The target is a DUF1450 domain-containing protein from unclassified Candidatus Arthromitus.

Target sequence: MKKIDICESNFALGTDKVVEELEKSNEFEVEVHGCLGYCGECCESLFVLLDGKMIAADSPEKLLEEINNNK

Starting binder sequence: SSSSGTYTVREARRNLPRIVRRDARKLLRIVEAGEASPERRKRIKKAAKLMEKNVEENGLPRRLKRLVRRVIRAAG

All structures and binding changes described here were computed, not measured.

## Trial 1

Changing the binder's Val20 to Phe and Lys53 to Glu had a predicted consequence for complex formation: a loss. In the first helix, Phe20 settled against the target's Ala12, which valine had only grazed. In the second, the charge reversal removed a salt bridge to the target's Glu61, and binder Asn54 lost a hydrogen bond to target Asp16. These polar losses may have outweighed the added packing.

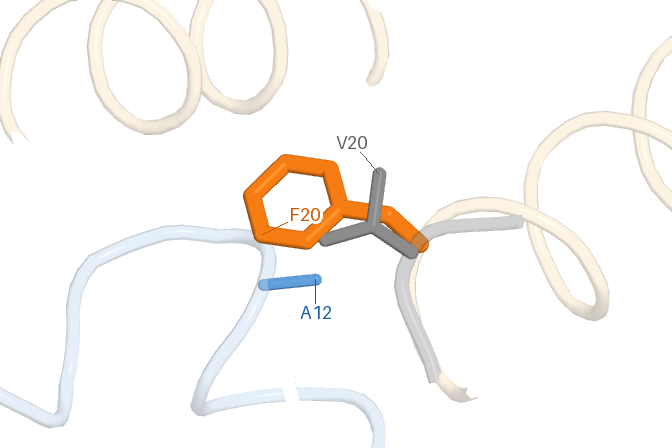
Val20 to Phe beside target Ala12, with the old side chain gray, the new one orange and target residues blue. Dashes in these pictures mark polar contacts in a single prediction; the discussion ignores those that don't recur across predictions.

## Trial 2

With Thr6 to Ile and Ala12 to Val, the binder was expected to track the running best closely. Ile6, in the N-terminal loop, added target Glu31 to its contact with His33, and Val12 reached target Glu8. Binder Tyr7 lost its hydrogen bond to that glutamate, so gains and losses may have cancelled. Neither substitution was kept.

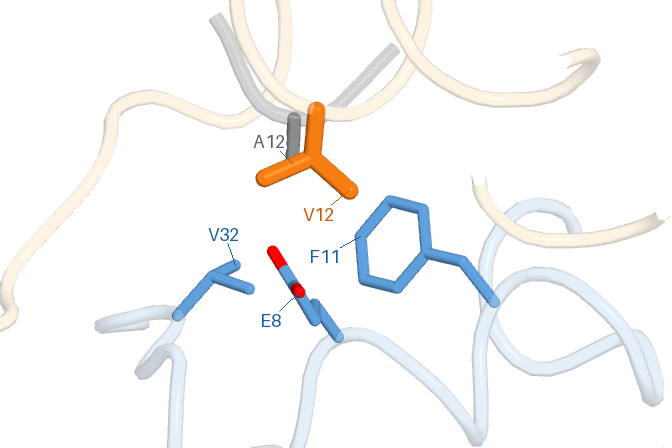
Ala12 to Val, with target Glu8, Phe11 and Val32.

## Trial 3

For the variant with Gly5 to Pro and Thr6 to Ile, predicted binding was stronger than that of the running best. Pro5 kept the backbone hydrogen bond to target Gly34 and added packing there, Ile6 again covered target Glu31 and His33, and binder Ser4 bonded to the backbone of target Cys35. Proline restricts the backbone and may have steadied the loop along the target's strand. Both substitutions were carried forward.

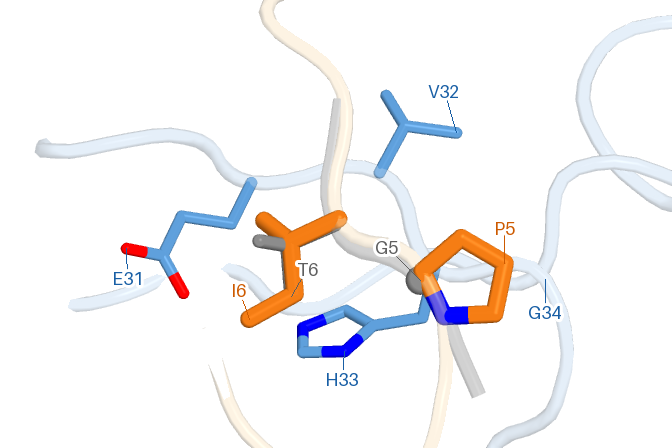
Gly5 to Pro and Thr6 to Ile, along target Glu31 to Gly34.

## Trial 4

For Leu50 to Ile and Asn54 to Tyr, the prediction was that binding went sharply down. Ile50 still touched target Leu13. Asn54, however, had hydrogen-bonded to the target's Asp16 and the backbone of Phe11 and Ala12, whereas tyrosine merely rested on Gly14. A bulky ring probably could not stand in for the compact amide.

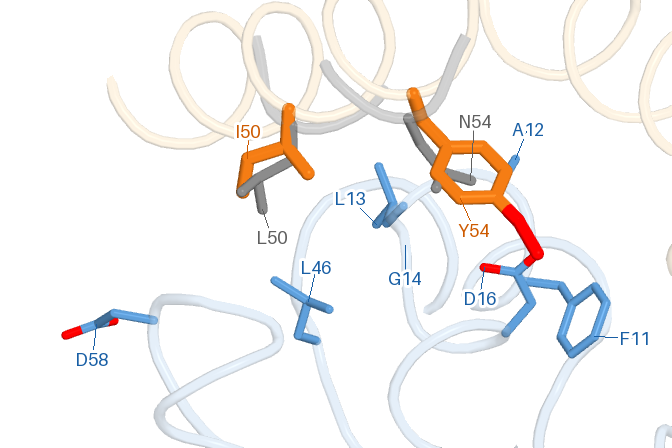
Asn54 to Tyr and Leu50 to Ile, with target Phe11 to Gly14, Asp16, Leu46 and Asp58.

## Trial 5

Leu16 to Glu and Arg22 to Leu, both in the first helix, greatly weakened modelled binding. The variant could not be placed reliably, so only the old contacts offer clues. Leu16 had lain against target Phe11 and Ala12, a greasy site ill suited to a charge, and Arg22 had made polar links to target Glu8 and Ser9 that leucine cannot form.

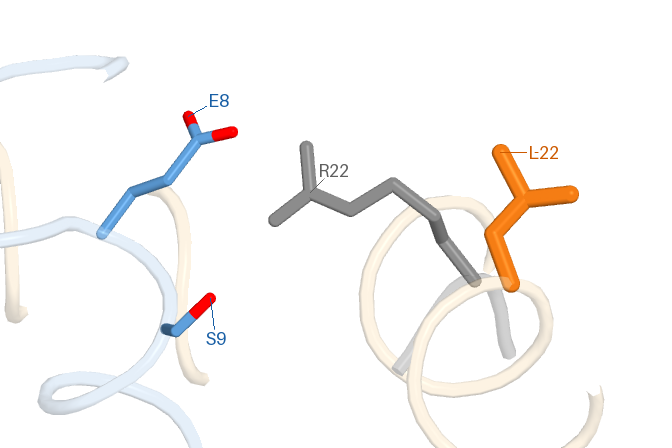
Arg22 to Leu near target Glu8 and Ser9, with the variant laid onto the earlier design's pose.

## Trial 6

Ile6 to Asn and Arg40 to Asn were evaluated together, and the prediction was unfavorable. Asn6 gained a hydrogen bond to target His33, but binder Ser4 and Pro5 each lost a contact. In the second helix, the shorter, neutral Asn40 gave up a salt bridge to target Glu44. Either site could have been responsible.

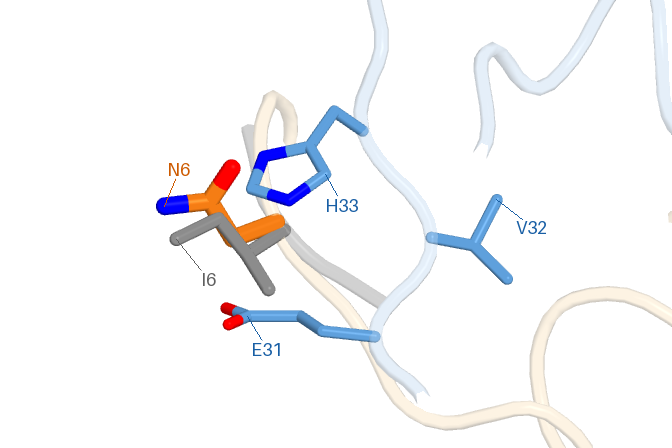
Ile6 to Asn, with target Glu31, Val32 and His33.

## Trial 7

The computed consequence of Arg13 to Phe and Glu57 to Arg was a large loss. No dependable model of the complex emerged. Arg13 had only brushed the target, but Glu57, in the second helix, had paired with target Lys17, and an arginine there would plausibly be repelled.

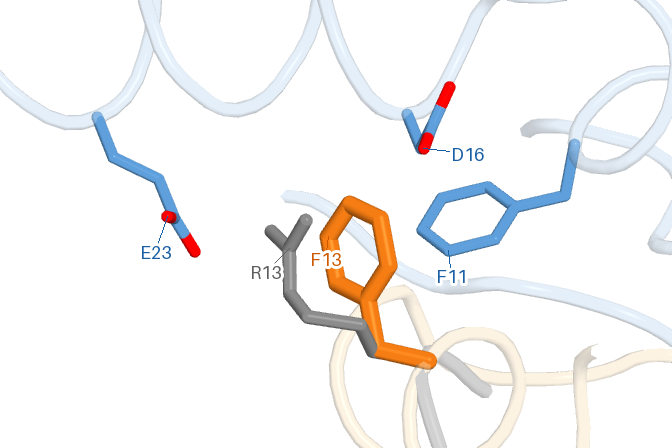
Arg13 to Phe near target Phe11, Asp16 and Glu23, with the variant laid onto the earlier design's pose.

## Trial 8

Carrying Pro5 to Tyr and Val20 to Ile, the binder was expected to underperform the running best. Ile20 packed against target Ala12. Tyr5 preserved the backbone bond to target Gly34 but not the packing, and binder Ser4 let go of target Cys35, consistent with proline helping to organize this loop.

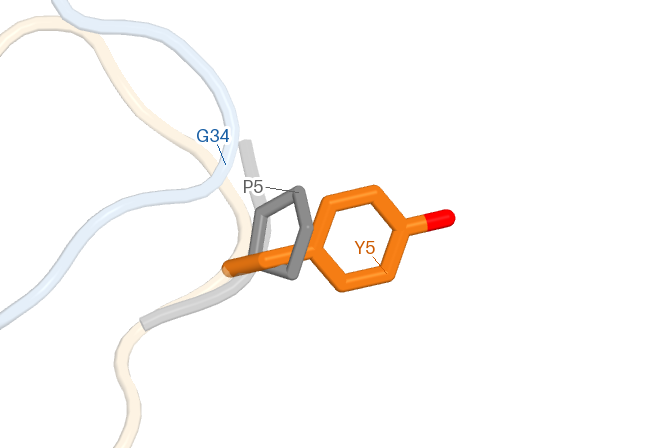
Pro5 to Tyr beside target Gly34.

## Trial 9

The variant with Leu27 to Tyr and Arg43 to Glu had stronger predicted binding than the running best. Tyr27 touched target Cys43, as leucine had. Glu43 lay against target Glu44, replacing a salt bridge with like charges, so these contacts do not explain the gain. Shifts elsewhere may have helped, including a new salt bridge from binder Arg13 to target Glu23. Both substitutions were kept.

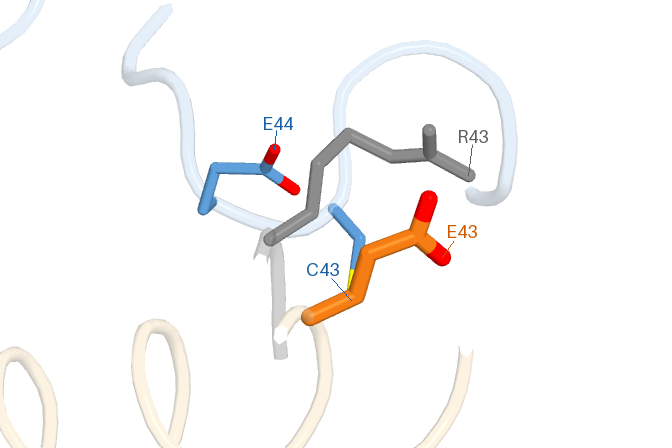
Arg43 to Glu, with target Cys43 and Glu44.

## Trial 10

With Glu43 to Val and Ala47 to Met, predicted binding went up. Val43 still packed against target Glu44, now without a repelling charge. One helical turn along, alanine had touched target Leu13 and Cys43, while the long, flexible methionine also reached Glu44 and Ser45. Charge relief and fuller packing could both have contributed, and this became the running best.

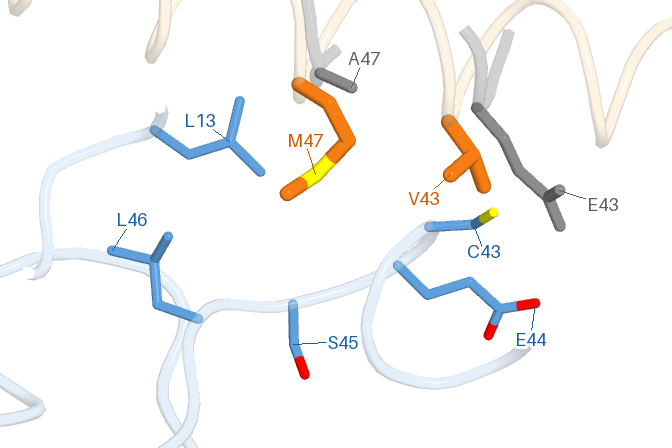
Ala47 to Met and Glu43 to Val, with target Leu13 and Cys43 to Leu46.

## Trial 11

Ile19 to His and Lys53 to Asn markedly weakened computed binding. Lys53 had by now been only marginally in contact. In the first helix, His19 hydrogen-bonded to target Glu8 but abandoned isoleucine's packing on target Ala12, and binder Arg22 lost its salt bridge to the same glutamate. A polar group here may have disturbed both interactions.

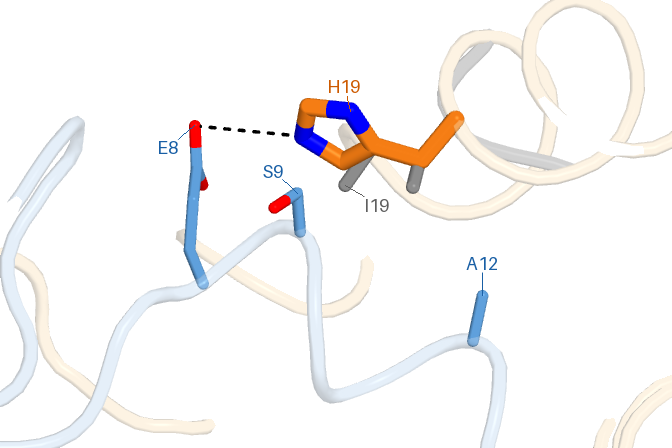
Ile19 to His near target Glu8, Ser9 and Ala12, with the old binder laid onto the new pose.

## Trial 12

On evaluation, Val20 to Arg and Leu50 to Asn gave a strongly unfavorable prediction. Arg20 bonded to the backbone of target Ala12 and paired with target Asp16, while binder Asn54 lost its own bond to that backbone. Asn50 surrendered leucine's packing against target Leu46. Competition for Ala12 and lost hydrophobic contact were both plausible causes.

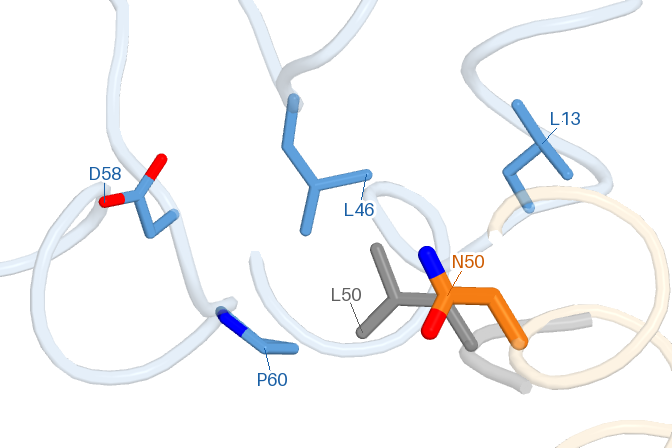
Leu50 to Asn, with target Leu13, Leu46, Asp58 and Pro60.

## Trial 13

Tyr7 to Val and Ile19 to Arg brought a large predicted loss in complex formation. Val7 maintained the backbone pairing with target Val32. Arg19 formed a salt bridge to target Glu8, but binder Arg22 lost its own, and position 19 again left target Ala12. The resemblance to the histidine variant suggested that this position prefers a hydrophobic side chain.

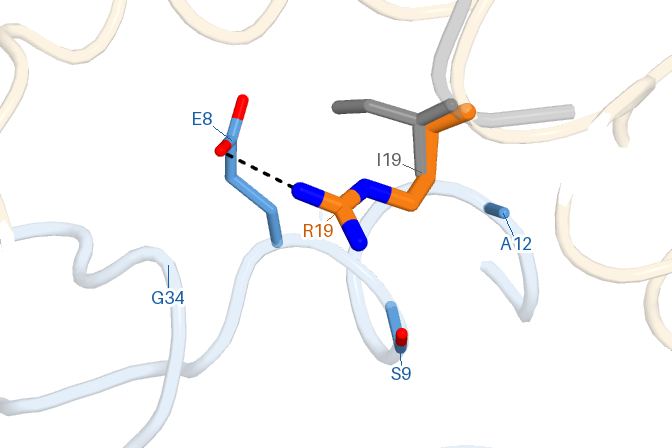
Ile19 to Arg, with target Glu8, Ser9, Ala12 and Gly34.

## Trial 14

With Met51 to Leu and Asn54 to Gln included, the binder was predicted to fall short of the running best. Both residues extended their reach, Leu51 to target Ala12 and Gln54 to target Lys17, and the amide's hydrogen bonds survived. These contacts alone do not explain the drop, but the second helix may have shifted, since binder Lys46, Met47 and Leu50 lost contacts with target Asp58, Ser45 and Leu46, respectively.

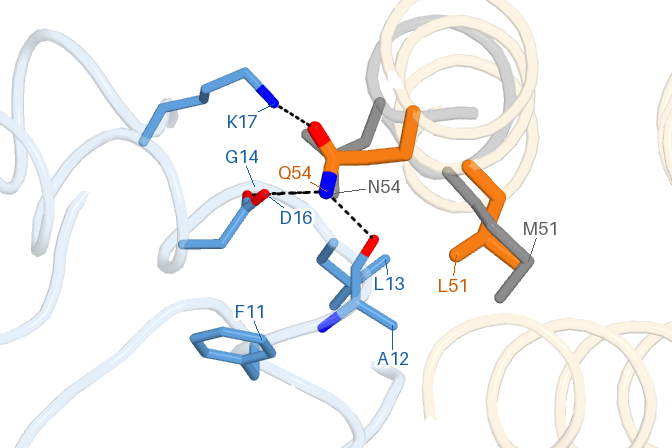
Asn54 to Gln and Met51 to Leu, with target Phe11 to Gly14, Asp16 and Lys17.

## Trial 15

For the variant bearing Val43 to Tyr and Asn54 to Trp, modelled binding was far weaker than that of the running best. Tyr43 bonded to the backbone of target Glu44, though binder Met47 lost contact there. Trp54 spread over target Leu13, Gly14, Asp16 and Lys17 but made none of asparagine's hydrogen bonds. As with tyrosine at 54, ring packing seemed a poor replacement.

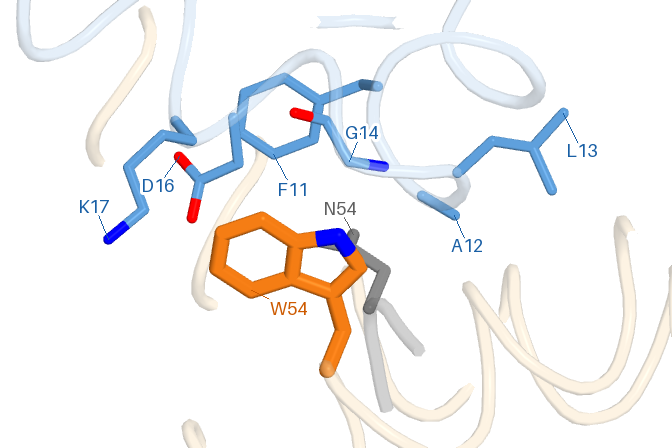
Asn54 to Trp, with target Phe11 to Gly14, Asp16 and Lys17.

## Trial 16

The prediction for Val9 to Arg and Asn58 to Ile was that binding fell steeply. Val9, in the first helix, had nestled among target Phe11, Val19 and Val30; arginine left Val30 and paired with target Glu23. Ile58 could not reproduce asparagine's hydrogen bonds to target Asp16 and Lys17. Each site probably received the wrong polarity.

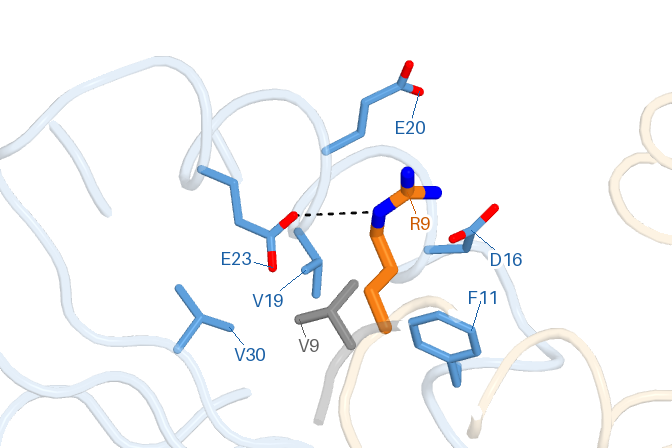
Val9 to Arg, with target Phe11, Asp16, Val19, Glu20, Glu23 and Val30.

## Trial 17

Arg13 to Trp and Asp23 to Pro severely weakened predicted binding. Trp13 extended arginine's contact with target Phe11 to Asp16 and Lys17. Pro23 could not keep aspartate's hydrogen bond to target Ser9, and binder Arg22 lost its bond there too. Proline lacks a backbone amide hydrogen and may have distorted the first helix.

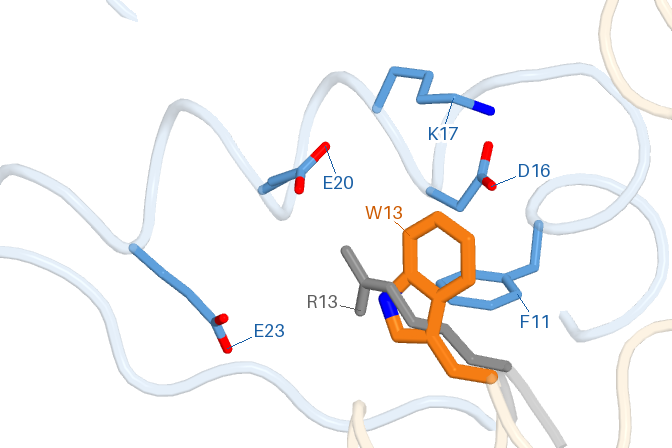
Arg13 to Trp, with target Phe11, Asp16, Lys17, Glu20 and Glu23.

## Trial 18

Leu16 to Arg and Asn58 to Thr were assessed, and the computed effect was unfavorable. Arg16 traded packing against target Phe11 and Ala12 for a salt bridge to target Asp16. Thr58, though polar, lost the hydrogen bonds to target Asp16 and Lys17, perhaps for lack of reach.

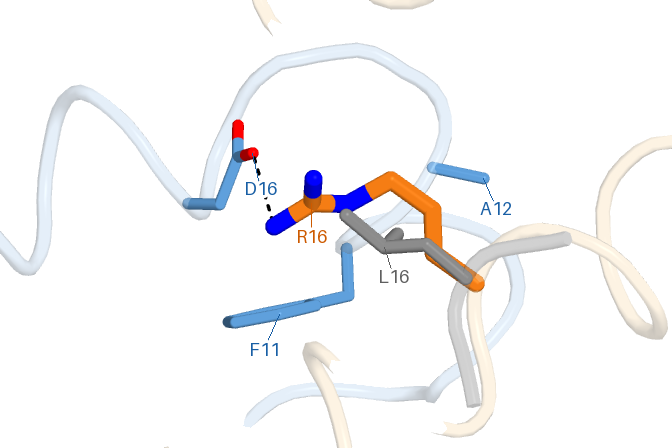
Leu16 to Arg, with target Phe11, Ala12 and Asp16.

## Trial 19

The modelled consequence of Leu50 to Ile and Met51 to Ser was a loss of binding. Ile50 drew away from target Leu46, and the small, polar Ser51 scarcely reached target Leu13, where methionine had packed. The second helix presumably lost part of its hydrophobic footing.

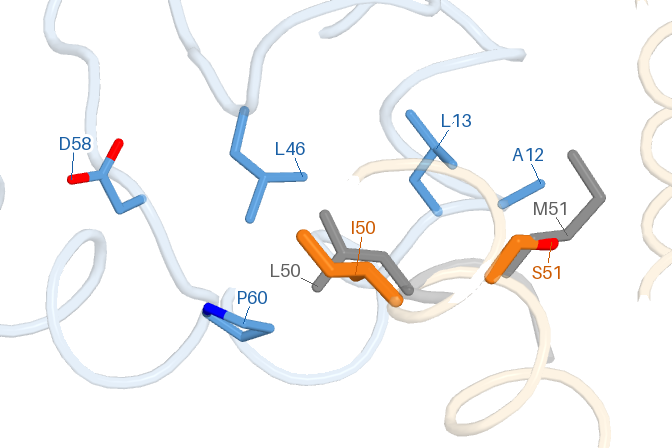
Leu50 to Ile and Met51 to Ser, with target Ala12, Leu13, Leu46, Asp58 and Pro60.

## The final design

The best design came from trial 10 and carried Gly5 to Pro, Thr6 to Ile, Leu27 to Tyr, Arg43 to Val and Ala47 to Met. Its interface was modelled with confidence, and its predicted binding was far stronger than the starting binder's.

Final sequence: SSSSPIYTVREARRNLPRIVRRDARKYLRIVEAGEASPERRKVIKKMAKLMEKNVEENGLPRRLKRLVRRVIRAAG

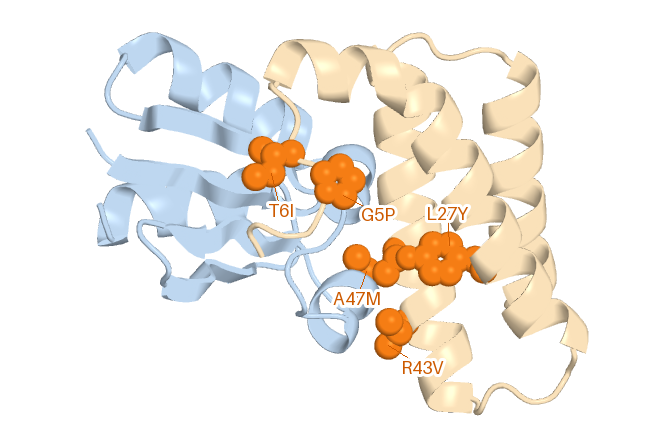
The final complex, with the target pale blue, the binder pale orange and side chains that differ from the start as orange spheres.

## What the target wants

Substitutions always came in pairs, so preferences at single positions remain inferences. The predictions favored a binder loop paired by its backbone with target Val32 and Gly34, with proline at 5 and isoleucine at 6. They favored hydrophobic side chains at binder positions 9, 16 and 19 against target Phe11, Ala12 and their neighbors. On the second helix, they favored Val43 against target Glu44, with Met47, Leu50 and Met51 covering target Leu13, Leu46 and Cys43 to Ser45.

Around this packing, the favored polar anchors were binder Arg22 and Asp23 at target Glu8 and Ser9, Lys46 at target Asp58, and the compact amides of Asn54 and Asn58 around target Ala12, Asp16 and Lys17.

The predictions argued against polar or charged residues at the hydrophobic positions, larger side chains at 20 or 54, and proline within the first helix. Variants that gained a salt bridge while giving up established packing repeatedly fared worse.